The nanobody covers a mostly helical face of the tyrosine recombinase domain of XerC from Escherichia coli O45:K1, where acidic side chains lie among exposed hydrophobic ones. All structures and binding outcomes here are computed predictions, and none has been checked by experiment.

Target sequence: HLPKNIDVDDMNRLLDIDINDPLAVRDRAMLEVMYGAGLRLSELVGLDIKHLDLESGEVWVMGKGSKERRLPIGRNAVAWIEHWLDLRDLFGSEDDALFLSKLGKRISARNVQKRFAEWGIKQGLNNHVHPHKLRHSFATHMLESSGDLRGVQELLGHANLSTTQIYTHLDFQHLASVYD

Starting nanobody: EVQLVESGGGVVQPGGSLRLSCAASGFSESSRNMHWVRQAPGKGPEWVSSISYEPDIQLYADSVKGRFTISRDNSKNTLYLQMNSLRPEDTALYYCARTHRNRGGYSRSRRRLKYSSQGTLVTVSS

Predicted complex (target, then binder):
């Protein structure tokens, strides 16, 4: 079995969702953060507002083995998080979670999976979009652009190098624009 | 300090149009997202529309989509709301708001929306 990465063109198409309501803003921010920082689904849904440093463009996550790590999230992710936070503030939620369901509570992992799959279909991607594909696409992009397999493994919190080695090439210039 | 002053409200018949303006003054002008919020008599605040600084993102509440258009002129530090096909349900005090973020703006204590103080009244009645 060989599930394919989301290539650069498909990733750009997925990220460029139609922004028609506040939940679309939330979903765009989740996609940008998950792809841009290579988060696990559990890390994404576990993010609280206090885990953000938007001035520095970073997010804090608690990795495997209770290792805390700070990850860059790029200018696009920062911009979309700012939009989502403004909408959160207007709706007056008191929850600490960064990403909320429409009921105002921490979004569930299953709800994220559902939303990403729906966006994959709406954006015309050929294959099912699952959160783990975003993480693997990030790993592939970073490995291709840096050539530093151990650096990518450390960024992802992985101990298993073989998973990172399976995935292949994306345009270095596109990856640089995501992080610039 | 930044101040937000809105204008353009008034009385109009159903189906009519109004254009609201919100002028920002002071330092640290319109580098951030701006919003329109309204409050009908006896009701809580309701988000109406938002716009990014660039401005490449415009968002609308379902109740106003297709009828209202948000825009901004960064050279004049002014936010606009063009309201067409007005309905009695649009009657409200309209406020503008901007994101206010202190350095390190990742905590609630360092991030706030800043609202205009008075609002501009829009009344839609026959």
């Amino acid at each position: 079995h060989l599930p394919k990465n989301i290539d650069v063109d498909d990733m750009n198409r997925l990220l460029d969702i139609d922004i028609n309501d506040p939940l679309a803003v939330r979903d765009r921010a989740m996609l940008e953060v998950m792809y841009g920082a290579g988060l696990r689904l559990s890390e994404l849904v576990g993010l609280d507002i206090k885990h953000l440093d938007l001035e520095s463009g970073e997010v804090w996550v608690m990795g495997k083995g209770s290792k805390e790590r700070r990850l860059p999230i790029g200018r696009n992710a920062v911009a979309w998080i700012e939009h989502w936070l403004d909408l959160r503030d207007l709706f007056g939620s008191e929850d600490d979670a960064l990403f909320l369901s429409k009921l105002g509570k921490r979004i569930s992992a299953r709800n994220v999976q559902k939303r990403f799959a729906e966006w994959g279909i709406k954006q015309g991607l050929n294959n099912h979009v699952h959160p783990h594909k975003l993480r693997h696409s990030f790993a592939t992009h970073m490995l291709e652009s840096s050539g530093d397999l151990r650096g990518v493994q450390e960024l992802l919190g992985h101990a298993n190098l073989s998973t990172t080695q399976i995935y292949t090439h994306l345009d270095f210039q596109h990856l640089a624009s995501v992080y610039d | 300090e930044v101040q937000l002053v809105e204008s353009g409200g008034g009385v109009v018949q159903p189906g009519g149009s109004l254009r609201l303006s919100c002028a920002a003054s002071g330092f640290s002008e319109s580098s951030r997202n701006m919003h329109w919020v309204r409050q009908a008599p006896g009701k809580g605040p309701e988000w109406v529309s938002s716009i990014s600084y660039e401005p490449d993102i415009q968002l609308y509440a379902d109740s106003v989509k297709g009828r209202f258009t948000i825009s901004r002129d960064n050279s004049k530090n002014t936010l606009y709301l063009q309201m067409n096909s007005l309905r009695p349900e649009d009657t409200a005090l309209y406020y503008c708001a901007r994101t206010h973020r202190n350095r390190g703006g990742y905590s609630r204590s360092r991030r706030r929306l800043k609202y205009s103080s008075q609002g501009t009244l829009v009344t839609v009645s026959s």

Numbering is sequential along each chain and follows no antibody scheme.

The first design makes the swap R108I in CDR3. R108 hydrogen-bonds to the target backbone at S93 and D95, though it lies near the like charge of target R88. The design is predicted to bind far more weakly than the start. No reliable pose emerges, so any relief from repulsion seems not to make up for a wholly nonpolar side chain here. R108 stays.

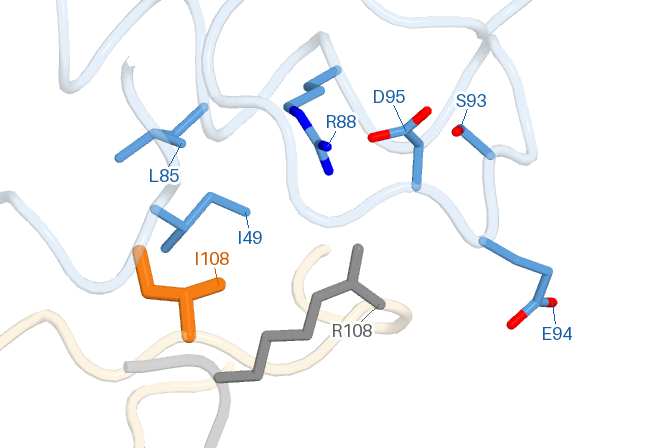
R108I near target R88, S93 and D95, with the old side chain gray, the new one orange and target residues blue. Dashes in these pictures mark polar contacts in a single prediction; only those that persist from model to model count as bonds in the text.

The next design pairs N33Q in CDR1 with R101H in CDR3. N33 hydrogen-bonds to target D86, and R101 forms a salt bridge with target E82. By the model, this pair is more likely to bind. The pose shifts: Q33 lies against target D86 and L87, H101 has no lasting partner, and binder L59 gains target D21 and P22. The longer amide may seat the nanobody better, but neither swap can be credited alone. Both carry forward in the best design so far.

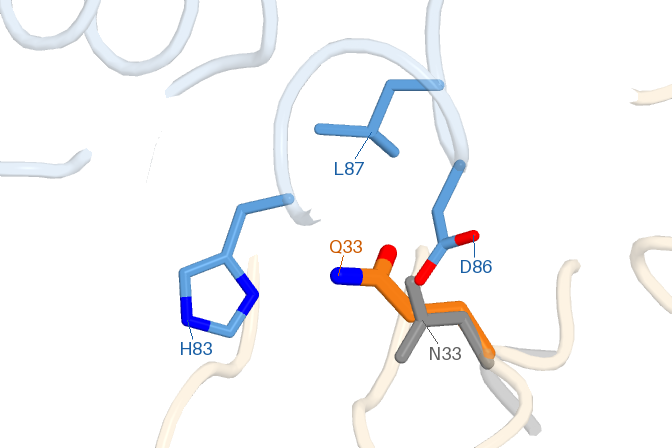
N33Q beside target H83, D86 and L87, with the old binder laid onto the new pose.

H35T and L59H alter the strands flanking CDR1 and CDR2. H35 only grazes target D86 and L87, while L59 nestles against target I19 through P22 and L87. Predicted binding is much weaker, and the complex has no dependable arrangement. A polar ring may suit the leucine's largely hydrophobic patch poorly, although the loss of H35 could also matter. Both swaps are dropped.

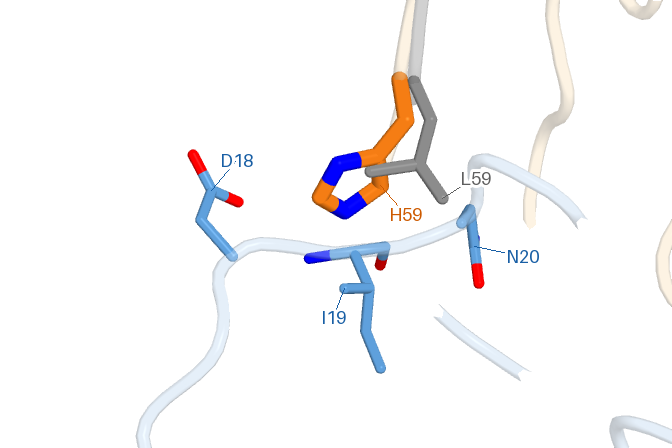
L59H near target D18, I19 and N20, with the old binder overlaid on the new pose.

E29F in CDR1 comes together with R111F in CDR3. E29 has no regular target contact. R111 forms salt bridges with target E82 and D86, hydrogen-bonds to the backbone of that glutamate and rests on target L85 and D86. The model finds this design far less likely to bind and cannot place it with confidence. Losing the arginine's polar bonds is a plausible cause, but E29F may contribute. Neither is kept.

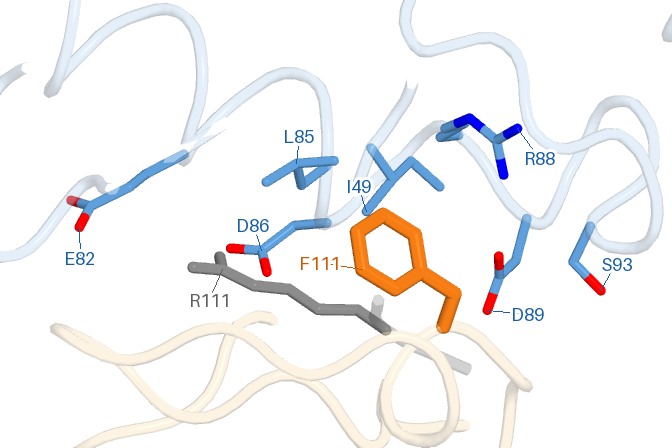
R111F among target I49, E82, L85, D86 and D89.

T99K changes the base of CDR3, where threonine sits against target D86 and hydrogen-bonds to its backbone. This design is predicted to bind much more weakly, and it yields no trustworthy pose. A positive charge looks suited to the acidic surroundings, so the difficulty may lie in fitting the longer side chain. T99 stays.

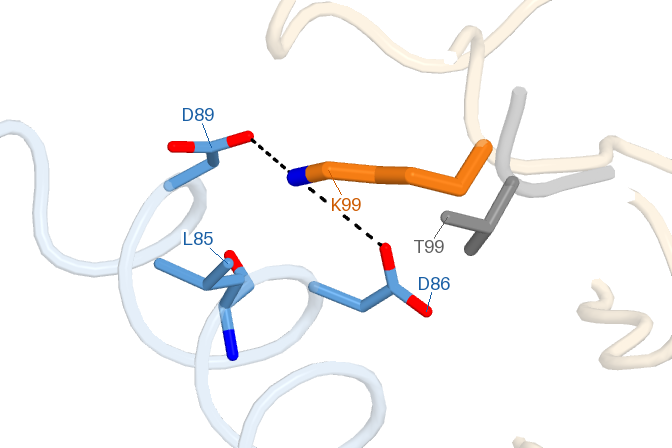
T99K near target L85, D86 and D89, with the old binder superposed on the new pose.

S31Y enlarges a CDR1 serine that makes no consistent contact with the target. Binding becomes far less likely, by the model. Y31 just brushes target D86, and the pose moves. Binder R103 gains a salt bridge with target E82, but binder T99, Y106 and R108 lose links to target D86, K50 and E55, respectively. The ring probably disturbs the seating while adding little of its own, and the swap is discarded.

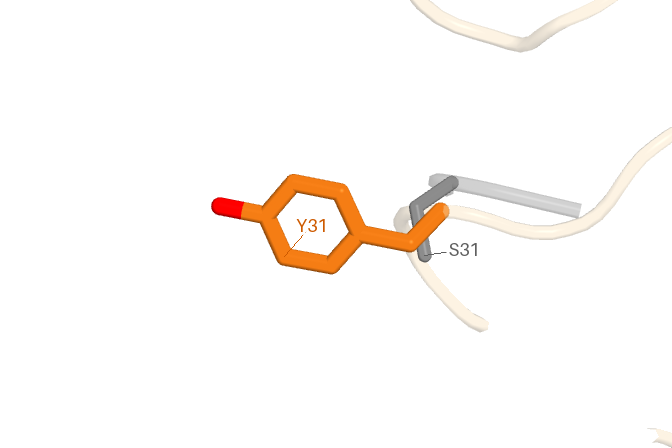
S31Y, with no target residue close enough to be drawn.

R111I replaces the arginine that bridges to target E82 and D86 and leans on target L85. The prediction is for far weaker binding, with no settled pose. Isoleucine can pack but has no polar group, and its agreement with the phenylalanine design suggests that hydrophobic bulk alone is insufficient here. The best design so far is unchanged.

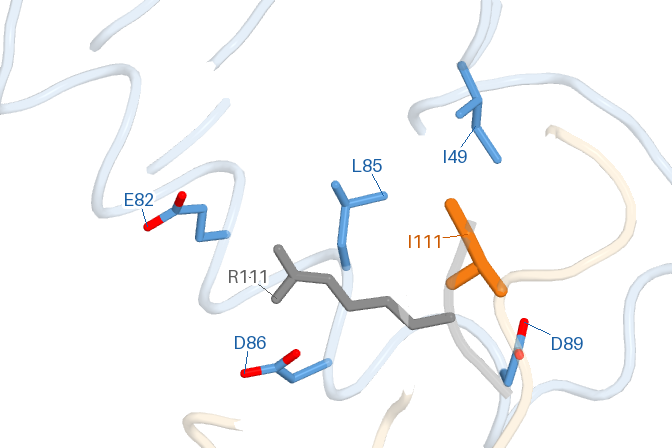
R111I beside target I49, E82, L85, D86 and D89.

H35D is now combined with T99K. H35 lightly touches target D86 and L87, and T99 bonds to the backbone of target D86. The pair is predicted to bind more weakly. In a shifted pose, K99 keeps that bond and adds a salt bridge to target D89, while D35 has no stable target partner. Binder Q33, Y106 and R108 lose contacts, which may outweigh the new bridge. The aspartate seems to soften the cost of lysine alone, but neither swap is retained.

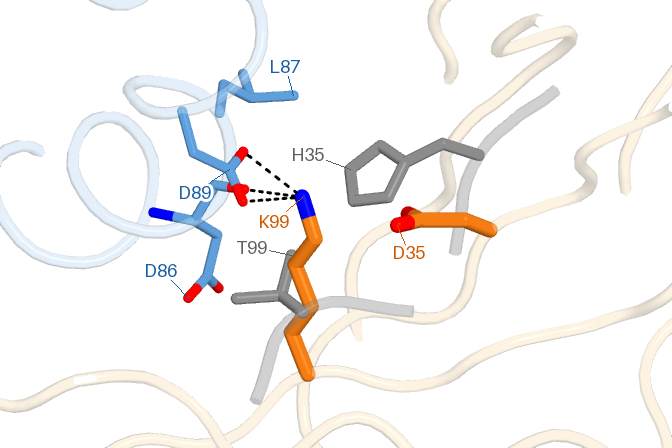
T99K and H35D with target D86, L87 and D89.

R108T shortens the CDR3 arginine that, in the current pose, forms a salt bridge with target E55. The design is predicted to bind more tightly. T108 settles against target I49 and L52, and binder R110 gains a hydrogen bond to the backbone of target E94. A small side chain that can pack while remaining partly polar may fit where isoleucine did not, though isoleucine was tried before the swaps at binder positions 33 and 101. R108T joins the best design so far.

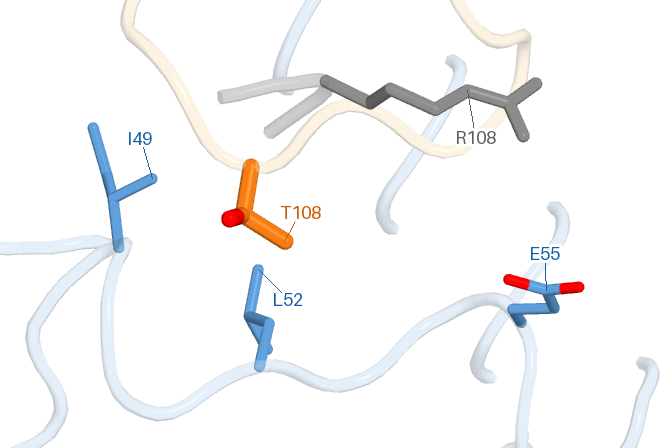
R108T beside target I49, L52 and E55.

R111Y puts a phenol in place of the arginine that still pairs with target E82 and D86 and touches target L85. By the model, the result is more likely to bind. Y111 lies on target I49 and L85. Binder Q33 gains hydrogen bonds with target H83 and D86, and binder H35 bonds to the target D86 backbone as binder T99 lets go of it. The salt bridges thus appear replaceable. The ring may cover the hydrophobic patch while its hydroxyl tolerates the polar rim better than phenylalanine or isoleucine can. However, no hydroxyl bond to the target is seen, and those earlier designs lacked T108. R111Y carries forward.

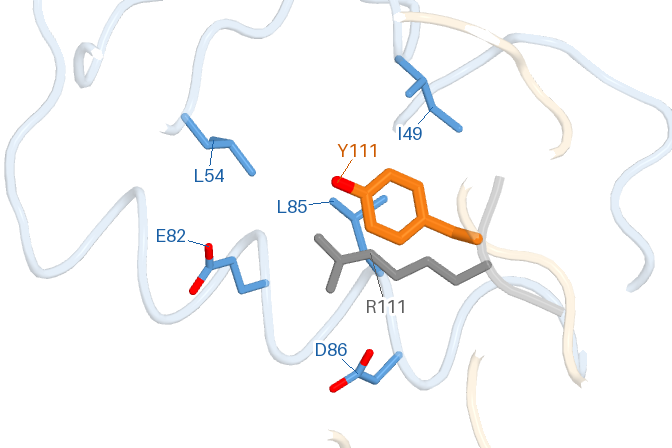
R111Y among target I49, L54, E82, L85 and D86.

R112K exchanges one positive residue for another in CDR3, where R112 forms a salt bridge with target D89. Predicted binding is about the same. K112 rests against target D89 and hydrogen-bonds to target S93, while binder Y106 gains target I49 and L54. These contacts seem an even trade for the bridge, and R112 stays.

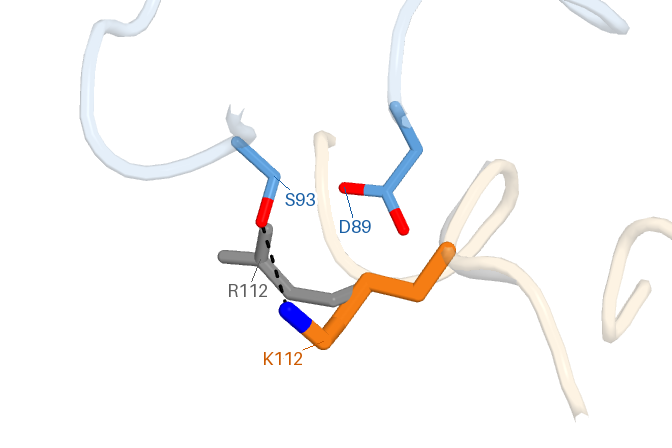
R112K with target D89 and S93.

I57M changes a CDR2 residue that lies against target W80 and H83. The model rates this design about as likely to bind as the best design so far. Methionine keeps both partners and also reaches target I19 and V25. Its flexibility may offset the wider coverage, and either hydrophobic side chain appears adequate. I57 is retained.

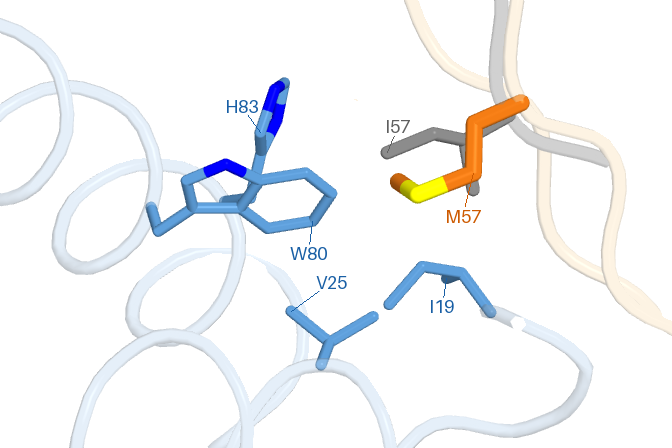
I57M among target I19, V25, W80 and H83.

L113D alters the far end of CDR3. L113 contacts target D89 and L90, and its backbone hydrogen-bonds to that aspartate. The design is predicted to bind far more weakly, and no convincing pose forms. The likely reason is that the swap removes hydrophobic packing and brings a negative charge up to an acidic surface. Leucine stays.

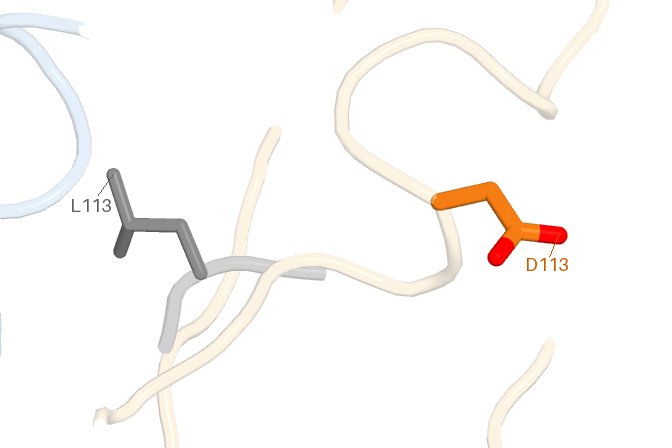
L113D, with the old binder laid onto the new pose and no target residue near enough to be drawn.

Y106P and S107G change neighbors in the middle of CDR3. Y106 rests on target K50 and L52, while S107 skims target I49. Together they make binding less likely, by the model. P106 still touches target K50 and forms a backbone-to-backbone hydrogen bond with it, but no longer reaches target L52. G107 has only a glancing contact with target K50. Reduced packing or altered loop flexibility could be responsible, and both swaps are set aside.

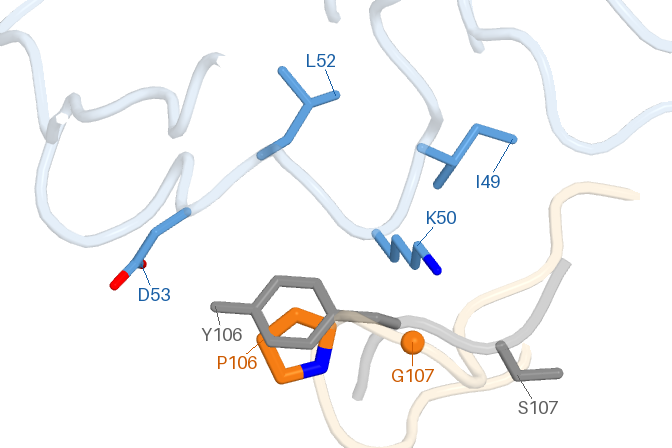
Y106P and S107G near target I49, K50, L52 and D53.

S52L in CDR2 is paired with S107G. The serines make only faint contact, with target H83 and I49 respectively. Weaker binding is predicted. L52 presses against target H83 and G107 remains marginal, while binder I57 loses target W80 and the backbone of binder Q33 loses its bond to target D86. Leucine may crowd its neighbors, but glycine is common to this design and the previous one and could be at fault. Neither is kept.

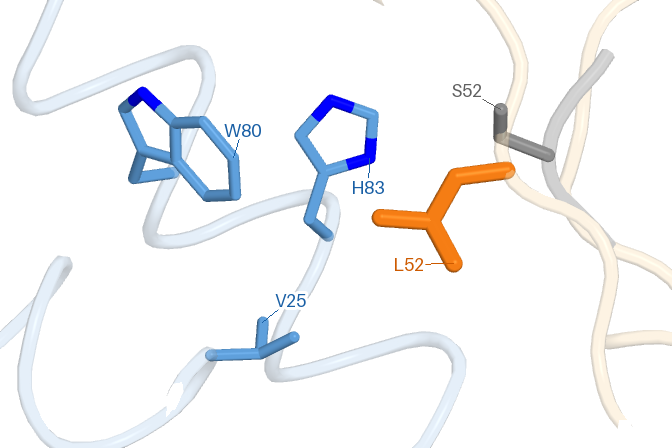
S52L beside target V25, W80 and H83.

Y106I replaces the ring lying on target K50 and L52 with a branched aliphatic side chain. Predicted binding is essentially unchanged. I106 holds only target K50, while binder R103 gains a salt bridge with target E55 and binder S109 meets target I49. The loop seems able to compensate, so an aromatic ring is probably optional here. Y106 stays.

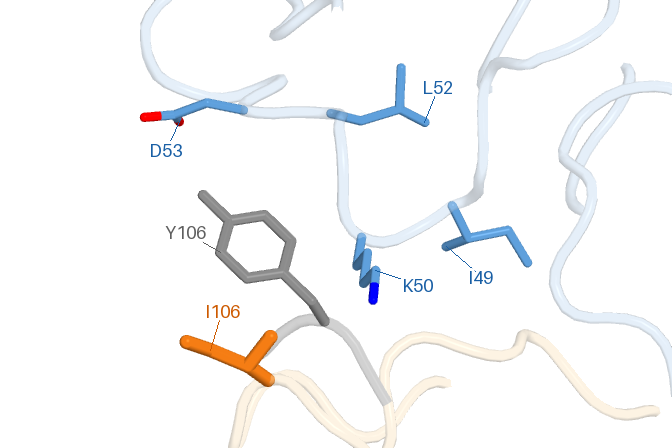
Y106I near target I49, K50, L52 and D53.

H35Y is tried together with L113K. H35 hydrogen-bonds to the backbone of target D86 and touches target L87, and L113 sits against target D89 and L90. This design is much less likely to bind, by the model, and its placement is uncertain. Tyrosine may be too large for the histidine's place, or lysine may cover the target leucine poorly, and the two effects cannot be separated. Both swaps are dropped.

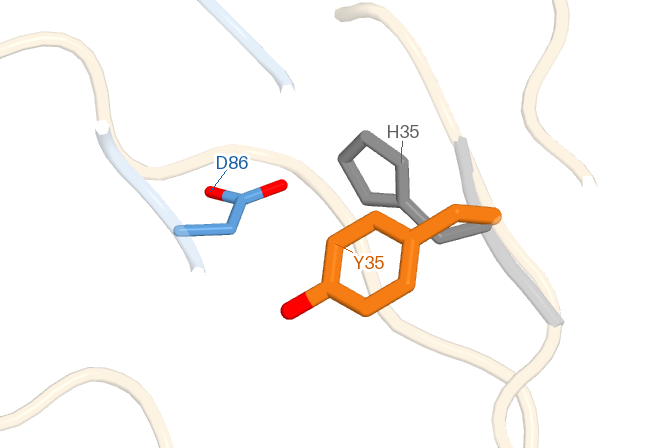
H35Y near target D86, with the old binder overlaid on the new pose.

The best design overall carries N33Q, R101H, R108T and R111Y. It is predicted to bind far more tightly than the start, and its interface is modelled with confidence.

Final nanobody: EVQLVESGGGVVQPGGSLRLSCAASGFSESSRQMHWVRQAPGKGPEWVSSISYEPDIQLYADSVKGRFTISRDNSKNTLYLQMNSLRPEDTALYYCARTHHNRGGYSTSRYRLKYSSQGTLVTVSS

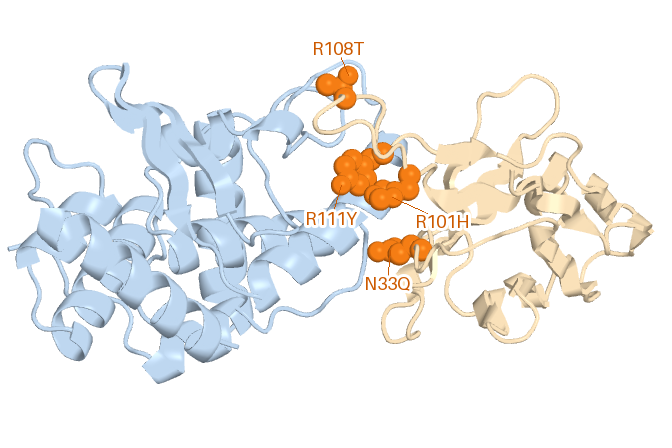
The whole final complex, with the target pale blue, the binder pale orange and the side chains that differ from the start as orange spheres.

The predictions favor a binder that surrounds target D86 with polar partners: a salt bridge from R32 and hydrogen bonds from Q33, H35 and T99. Target D89 takes a backbone hydrogen bond from binder L113 and a positive neighbor at position 112, where arginine and lysine do about equally well. Around this center, the favored contacts are hydrophobic. Binder W47 and L113 cover target L90, binder L59 covers target I19, P22 and L87, and isoleucine or methionine at binder position 57 covers target W80 and H83.

In CDR3, the predictions prefer side chains that combine packing with some polarity: tyrosine at 111 over target I49 and L85, and threonine at 108, which lies against target D96 in the final complex. Binder position 106 accepts tyrosine or isoleucine. The model argues against purely nonpolar replacements at binder positions 108 and 111, aspartate at 113, lysine at 99 and a bulky ring at 31. Replacing binder H35, S52, L59 or S107 also looks unfavorable, though that evidence comes only from paired swaps. Even on this acidic face, an added salt bridge does not ensure tighter predicted binding, and the fit of the neighboring residues appears to matter more.